# Recognition of a PIN-family toxin by a nanobody

Target, a putative bacterial PIN-family toxin from a toxin-antitoxin system: MPRVRVVLDTNILVCALITKNTPPDELYQAWLRNDIELVTSDAQIDEVTDVLARPRLRKFVDSDEAAQMVAAIHRHAVVLSGVPVTKRSPDPKDDPILAVAVAGNAELVVSGDRSDMLALGDVEGIPILSAREALSIALKAKSSDDA

Starting nanobody: QVQLVESGGGLVQAGGSLRLSCAVSGRNFYVAAAGWFRQAPGKEREFVATIYYSGDSTLYADSVKGRFTISRDTAKNMVFLQMNSLKIEDTALYYCAVEVLEFSGSGSSIILSEYWGQGTQVTVSS

Predicted starting complex, target first:
Amino acid sequence: MPRVRVVLDTNILVCALITKNTPPDELYQAWLRNDIELVTSDAQIDEVTDVLARPRLRKFVDSDEAAQMVAAIHRHAVVLSGVPVTKRSPDPKDDPILAVAVAGNAELVVSGDRSDMLALGDVEGIPILSAREALSIALKAKSSDDA
Amino acid sequence: QVQLVESGGGLVQAGGSLRLSCAVSGRNFYVAAAGWFRQAPGKEREFVATIYYSGDSTLYADSVKGRFTISRDTAKNMVFLQMNSLKIEDTALYYCAVEVLEFSGSGSSIILSEYWGQGTQVTVSS
Repeated sequence: MPRVRVVLDTNILVCALITKNTPPDELYQAWLRNDIELVTSDAQIDEVTDVLARPRLRKFVDSDEAAQMVAAIHRHAVVLSGVPVTKRSPDPKDDPILAVAVAGNAELVVSGDRSDMLALGDVEGIPILSAREALSIALKAKSSDDA
Repeated sequence: QVQLVESGGGLVQAGGSLRLSCAVSGRNFYVAAAGWFRQAPGKEREFVATIYYSGDSTLYADSVKGRFTISRDTAKNMVFLQMNSLKIEDTALYYCAVEVLEFSGSGSSIILSEYWGQGTQVTVSS
């Protein structure tokens, strides 16, 4: 079975480093194991880097681990450039992530934001799921391949 | 938006054990760190224990080291304090506190927030 192509919202990537043994962490680990394919953009990588560098987060994030995440994304994720952004969400800060999902032919968008992103339900037929729901799909796909 | 409810306090004999629980509820958050603090009557609130969720590293006040253990169950959003070999001087109101990542959109909207419970009483008798 081909790997599921996913877009992970920036909050999912940040939470994966700060809160271990949660669905965000497990999705990140699944990507590192090559069980899913991550689709992202240069703009999202910059956003992740900016958030992880915030002084208030420093005591919760190992700086070497943060650098390793960013480097792994550059080396192993599908990184899009120049993605045109159109209005798709009530919160314009969501639109770049949704644009990446459409341009990169993602099969899932994963978000923790229940107020705007999850409420949309989908973007151009690409379902927007919680980290727990997305992890369930990734585990089912893996079980099918192993059987 | 995040709420904490402590439980497990009560009356116990010196040398006994008690397990405190802290249920963390809400939406659009993940816990970065959790801790327990206590306040005896007429005294300042003091640190008891902390756990960081990035690697489960822990820190304890010297007065409780070896007797108390902080832990978490992330699937249930629970924080625990196992208190063994209780002493009369452990009598206090025990508070759970968390530092959480809150978000309302993409990662640029992530905020670090602190929340406190209302406390649960632990009374150790001789």

The site ran from the target's polar Asn11, Glu47 and Asp113, across Cys15 and Ile18, to Arg56, Lys59 and Phe60. The nanobody's CDR1 and CDR2 loops lay along the target's Ile18 to Pro24, its CDR3 reached toward Asn11, and all three touched Phe60. Numbering is sequential along each chain and follows no antibody scheme.

All structures and binding effects described here were computed, and none was measured. Each design was built on the best so far, called the reference, which was initially the starting nanobody. Every substitution was in the nanobody.

## S54R and F103L

In CDR2, Ser54 packed against the target's Ile18 and shared a backbone hydrogen bond with it. In CDR3, Phe103 lay on the target's Asn11, Gly112 and Asp113. The pair of substitutions was predicted to harm binding and was set aside.

The new arginine formed a salt bridge with the target's Asp62 but left Ile18, while Leu103 kept only the target's Gly112. The nanobody's framework residue Arg72 also lost its bond to the target's Lys20. The salt bridge apparently did not repay these losses.

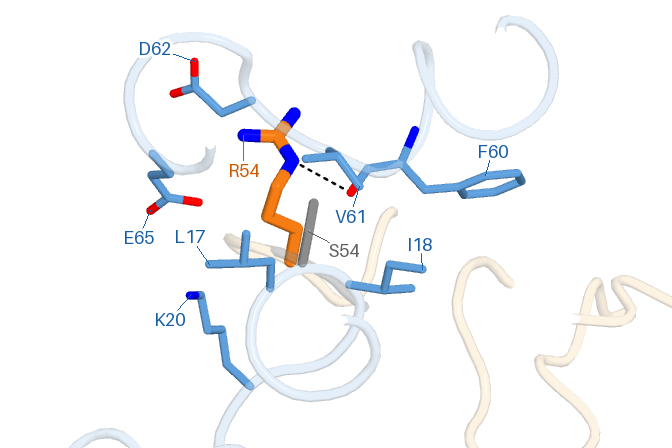
S54R near the target's Ile18, Val61 and Asp62, with the old side chain gray, the new one orange and target residues blue. Throughout, dashed lines are the polar contacts of just the one model drawn; the discussion ignores those that don't recur across predictions.

## Y52I and G107S

Tyr52 in CDR2 rested on the target's Phe60, and Gly107 in CDR3 grazed the target around Asn11 and Glu47. With both replaced, the complex was expected to be about as stable as before, so the reference stayed.

Ile52 still met Phe60, suggesting that this contact needed no aromatic ring. Ser107 added a hydrogen bond to the target's Glu47 without evident net benefit.

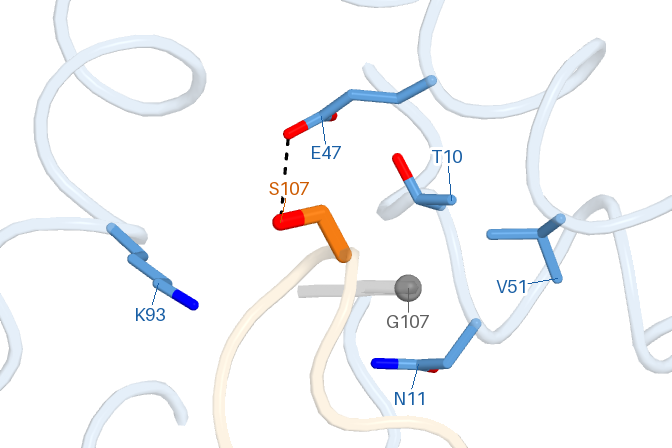
G107S beside the target's Thr10, Asn11 and Glu47.

## Y53S and L112Y

Tyr53 in CDR2 lay against the target's Thr19 and bonded to Lys20, backbone to backbone. Leu112 in CDR3 covered the target's Arg56 and Phe60. The substitutions greatly weakened predicted binding and were discarded.

The variant could not be placed reliably on the target. Shrinking one packing residue while enlarging another may have spoiled the fit.

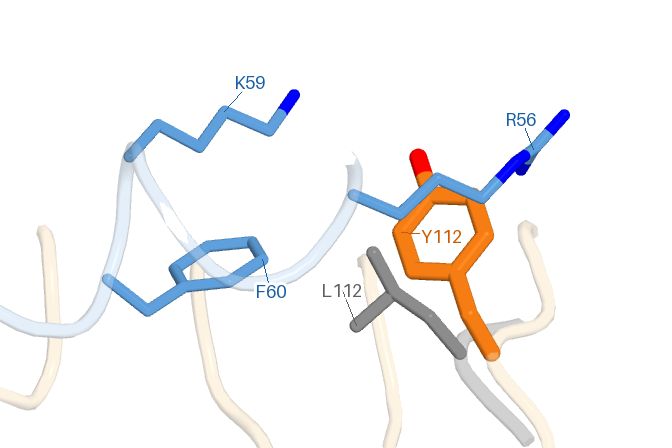
L112Y near the target's Arg56, Lys59 and Phe60.

## F103Y, S104D, G105S and S106Y

In this CDR3 stretch, Phe103 packed on the target's Asn11, and the Gly105 backbone bonded to the target's Asn11 and Asp113. Ser104 and Ser106 made little or no contact. Compared with the reference, the design was predicted to have much lower affinity, and it was dropped.

Tyr103 bonded to the target's Asp9, but the other three new residues found no lasting partner. Glycine allows backbone angles that other residues resist, so replacing it may have distorted the loop.

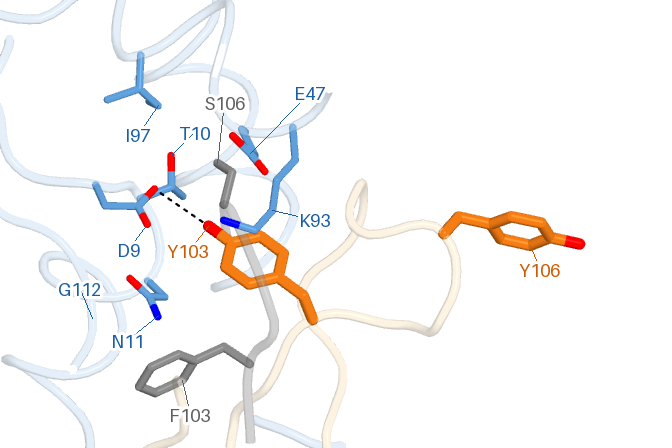
F103Y and S106Y among the target's Asp9, Asn11 and Lys93.

## N28S and Y30D

In CDR1, Asn28 bonded to the backbone of the target's Arg114, and Tyr30 sat on the target's Cys15 and Pro24. Predicted affinity fell steeply, and neither substitution was kept.

Both replacements only brushed the target. A short, charged aspartate was probably a poor cover for the nonpolar patch beneath the tyrosine ring.

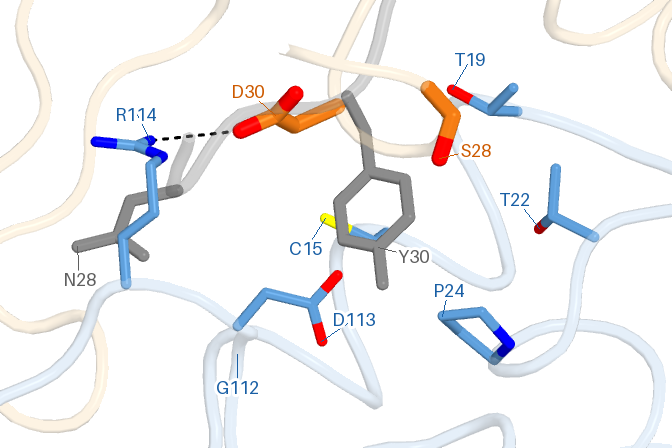
N28S and Y30D near the target's Cys15, Pro24 and Arg114.

## V31I, Y52L, S54R and S57E

The backbone of Val31 in CDR1 bonded to the target's Thr19. In CDR2, Tyr52 touched the target's Phe60, Ser54 touched its Ile18, and Ser57 had no regular partner. This variant's modelled hold was stronger, and it became the reference.

Ile31 and Leu52 preserved the old contacts, and Glu57 made none. This time the nanobody's Arg54 stayed on Ile18 while also packing on Phe60 and bonding to the backbone of the target's Lys59. That wider reach may have helped, though no single substitution could be credited.

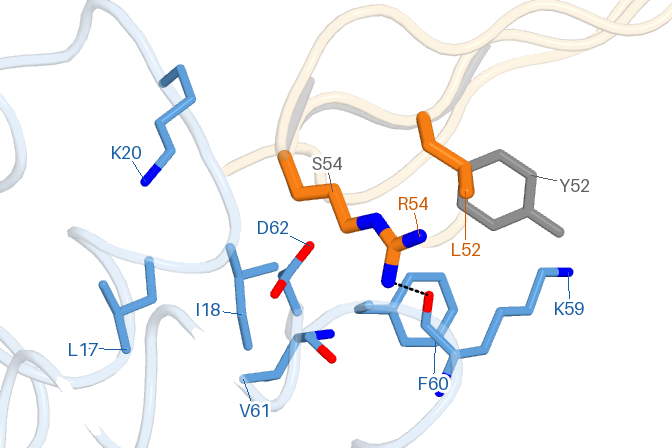
S54R and Y52L around the target's Ile18, Lys59 and Phe60.

## Y30L, A32L, R54D and S108D

The nanobody's Tyr30 covered the target's Cys15 and Pro24, while its Ala32 and Arg54 met the target's Phe60. The backbone of Ser108 in CDR3 bonded to the target's Glu47 and Arg54. The set was computed to be very harmful to binding and was rejected.

No dependable bound structure emerged. Leu32 may have crowded Phe60, and the aspartates may have been repelled by the target's Asp62 and Glu47.

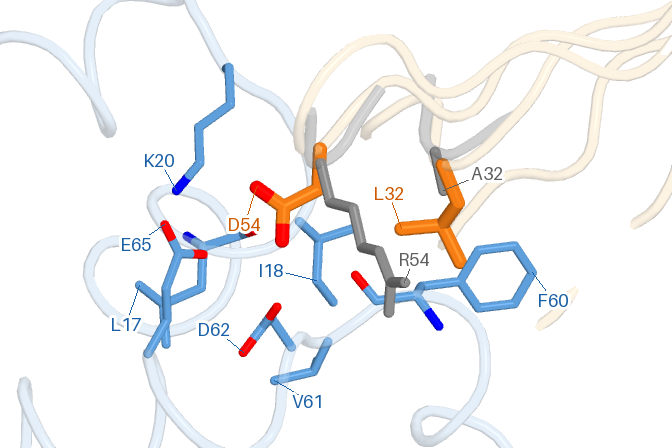
R54D and A32L laid onto the reference pose, near the target's Ile18, Phe60 and Asp62.

## S104N, S106Y, S109W and L112R

The three CDR3 serines skimmed the target around Lys93, Asp94 and Asp113, while Leu112 packed on the target's Arg56, Leu57 and Phe60. With these substitutions the complex was expected to be far less stable, so the reference stood.

The binding geometry was again uncertain. Large rings may not have fitted the loop's path, and Arg112 would have brought positive charge toward the target's Arg56.

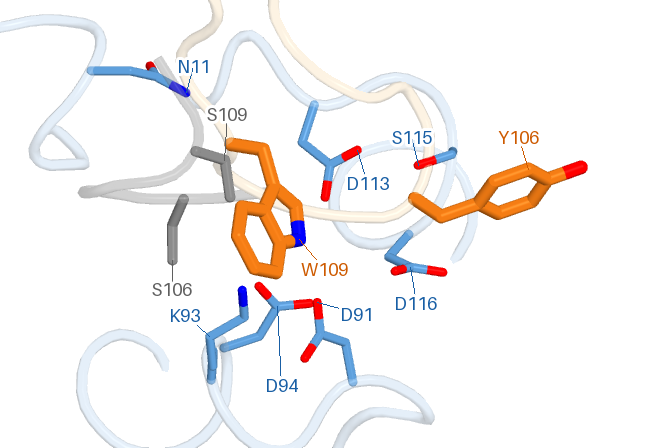
S106Y and S109W laid onto the reference pose, beside the target's Asn11, Lys93 and Asp94.

## G105E and L112Y

In CDR3, Gly105 made backbone bonds to the target's Asn11 and Asp113, and Leu112 lay on the target's Arg56, Leu57 and Phe60. The pair sharply weakened predicted binding and was not retained.

Glu105 lost both bonds. Tyr112 kept Arg56 and Leu57 but left Phe60, as did the nanobody's Leu52. The larger side chains seem to have unsettled two parts of the interface.

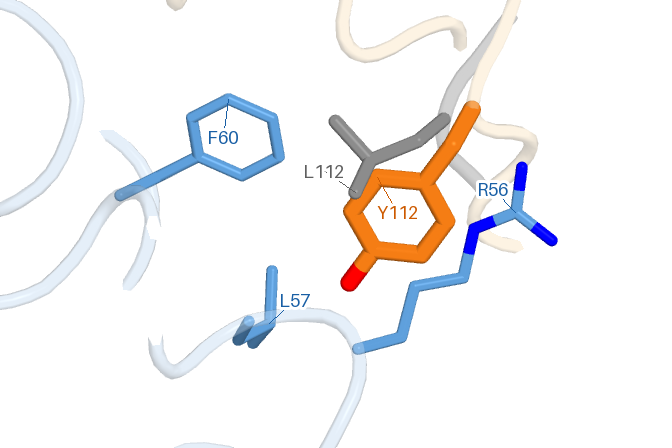
L112Y beside the target's Arg56, Leu57 and Phe60.

## L52D, F103H, S106I and S108E

Leu52 packed on the target's Phe60, and Phe103 on its Asn11 and Gly112. Ser106 lightly touched the target's Asp94, and Ser108 bonded to its Glu47 and Arg54. Affinity was predicted to be greatly reduced, leaving the reference in place.

No trustworthy pose was obtained. Carboxylates facing the Phe60 ring and the acidic Glu47 were plausible liabilities.

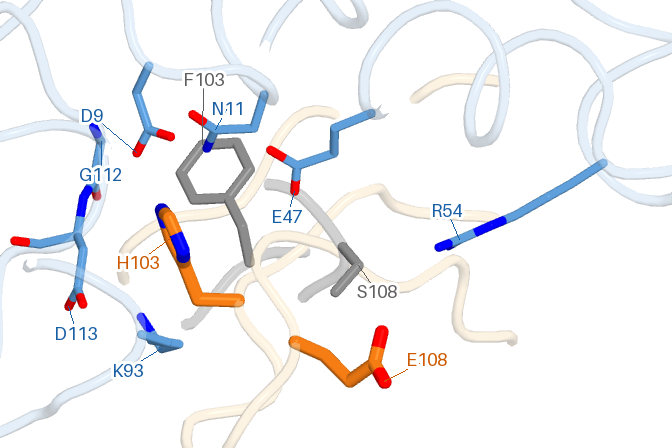
F103H and S108E near the target's Asn11, Glu47 and Arg54.

## L52R and Y53F

These CDR2 neighbours packed on the target's Phe60 and Thr19, respectively. Predicted affinity went down markedly, and the design was abandoned.

Arg52 moved from Phe60 to the target's Lys59, and the nanobody's Arg54 lost its contacts with both. Phe53 kept the tyrosine's contacts, although Ile31 lost its bond to Thr19. Uncovering Phe60 was one likely cost.

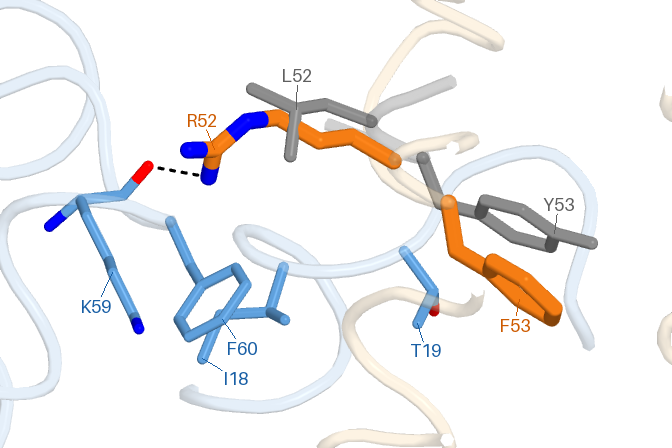
L52R and Y53F near the target's Thr19, Lys59 and Phe60.

## Y53F and F103R

Tyr53 held the target's Thr19 and Lys20, and Phe103 covered its Asn11 and Gly112. The variant's modelled hold was much weaker, and the reference was unchanged.

Arg103 formed a salt bridge with the target's Asp9, but Phe53 now made only glancing contact. The nanobody's Ile31, Arg54 and Arg72 each lost a hydrogen bond, suggesting that the whole binder had shifted.

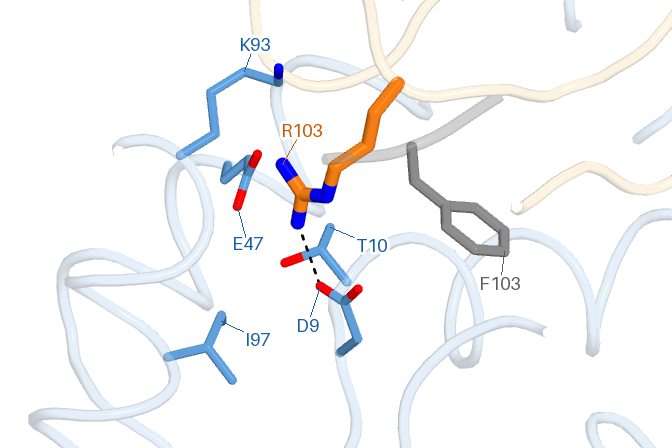
F103R near the target's Asp9, Glu47 and Lys93, with the reference laid onto the new pose.

## F103L and I111V

In CDR3, Phe103 touched the target's Asn11 and Gly112, whereas Ile111 had no persistent contact. The pair was predicted to benefit binding, and this design became the reference.

Leu103 kept only Asn11, and Val111 remained out of contact. The nanobody's Arg54 gained a backbone bond to the target's Lys20, while Gly105 lost one to the target's Asp113. These contacts did not explain the gain, and F103L had earlier accompanied a predicted loss.

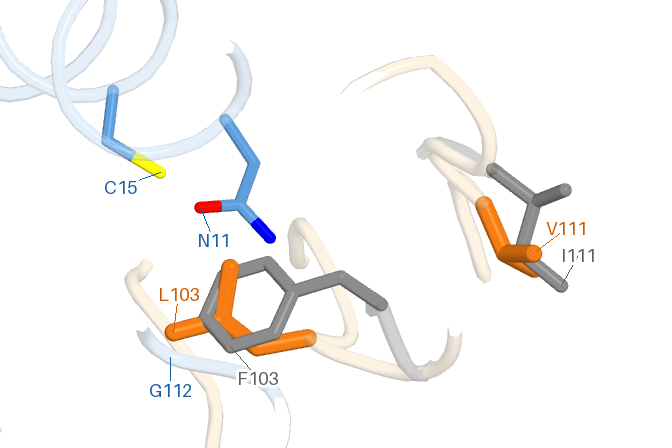
F103L and I111V, shown with the target's Asn11, Cys15 and Gly112.

## S104I and S109G

Neither CDR3 serine touched the target consistently. With both replaced, the complex was expected to be more stable, and the substitutions were carried into a new reference.

Ile104 made no steady contact, but the Gly109 backbone bonded to the target's Asn11. The nanobody's Ile110 regained a backbone bond to the target's Arg54, and its Glu99 a salt bridge with the target's Lys59, although a few other contacts lapsed. Glycine may have let the loop settle closer.

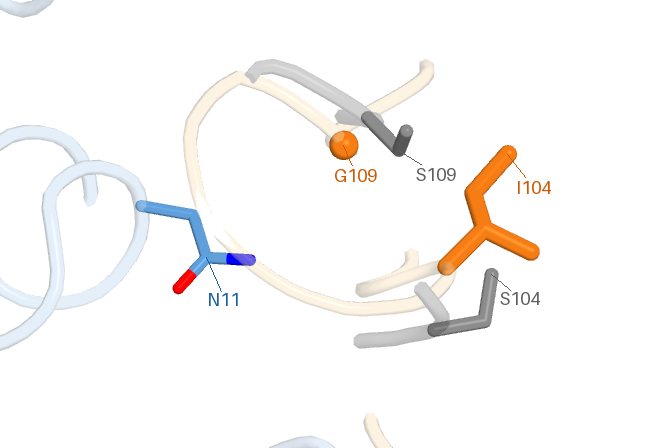
S104I and S109G, shown with the target's Asn11.

## R54S and G107S

The nanobody's Arg54 spanned the target's Ile18, Lys59 and Phe60, while its Gly107 made backbone bonds to the target's Asp9 and Asn11. The substitutions weakened predicted binding and were not adopted.

Ser54 kept Ile18 and found other hydrogen bonds, but no longer packed on Phe60. Ser107 bonded to the target's Thr10, Asn11 and Asp94 as neighbouring bonds rearranged. Since G107S had been tolerated in an earlier pairing, losing the arginine was the likelier cause, though this was not isolated.

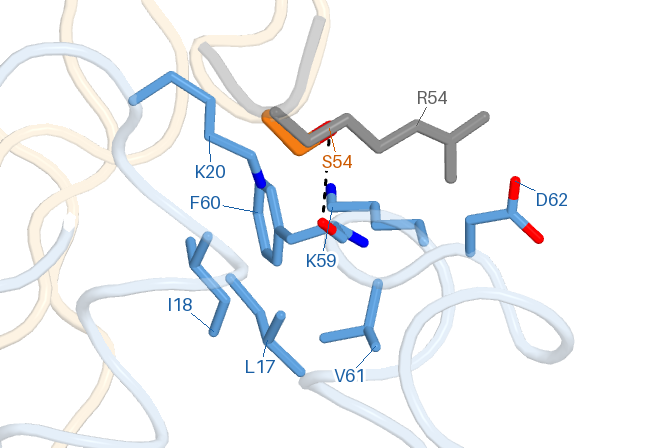
R54S among the target's Ile18, Lys59 and Phe60.

## What the target favored

The best design carried V31I, Y52L, S54R, S57E, F103L, S104I, S109G and I111V. It had a confidently modelled interface and was predicted to bind far better than the starting nanobody.

Its sequence: QVQLVESGGGLVQAGGSLRLSCAVSGRNFYIAAAGWFRQAPGKEREFVATILYRGDETLYADSVKGRFTISRDTAKNMVFLQMNSLKIEDTALYYCAVEVLELIGSGSGIVLSEYWGQGTQVTVSS

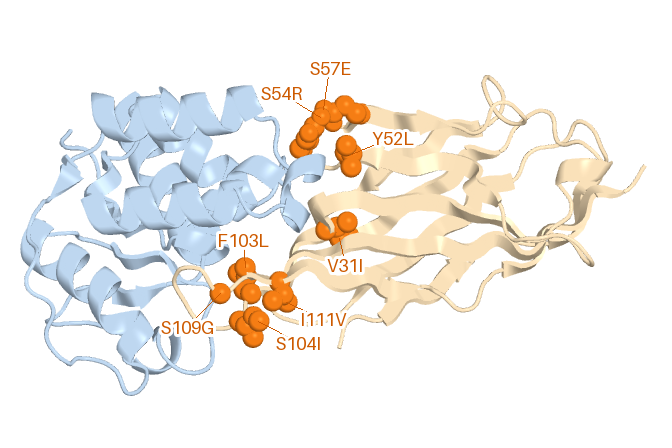
The final complex, with the target pale blue, the nanobody pale orange and side chains that differ from the start as orange spheres.

The predictions favored nonpolar cover for the target's Phe60, supplied by the nanobody's Ala32, Ala33, Leu52 and Leu112. Arginine at position 54 suited the site when it also stayed on the target's Ile18. Along the target's Cys15 to Pro24, tyrosines at nanobody positions 30 and 53 were preferred, as every design replacing either fared much worse. Around the target's Asn11 and Glu47, the preference was for small CDR3 residues at 105 to 109, which bonded largely through their backbone, flanked by nonpolar Leu103 and Ile110.

The predictions disfavored charge at nanobody position 52, acids at 108, bulk at 105, 106 or 109, and tyrosine or arginine at 112. New salt bridges did not rescue designs that gave up established packing and backbone bonds. Because substitutions always came in groups, each of these preferences remained an inference.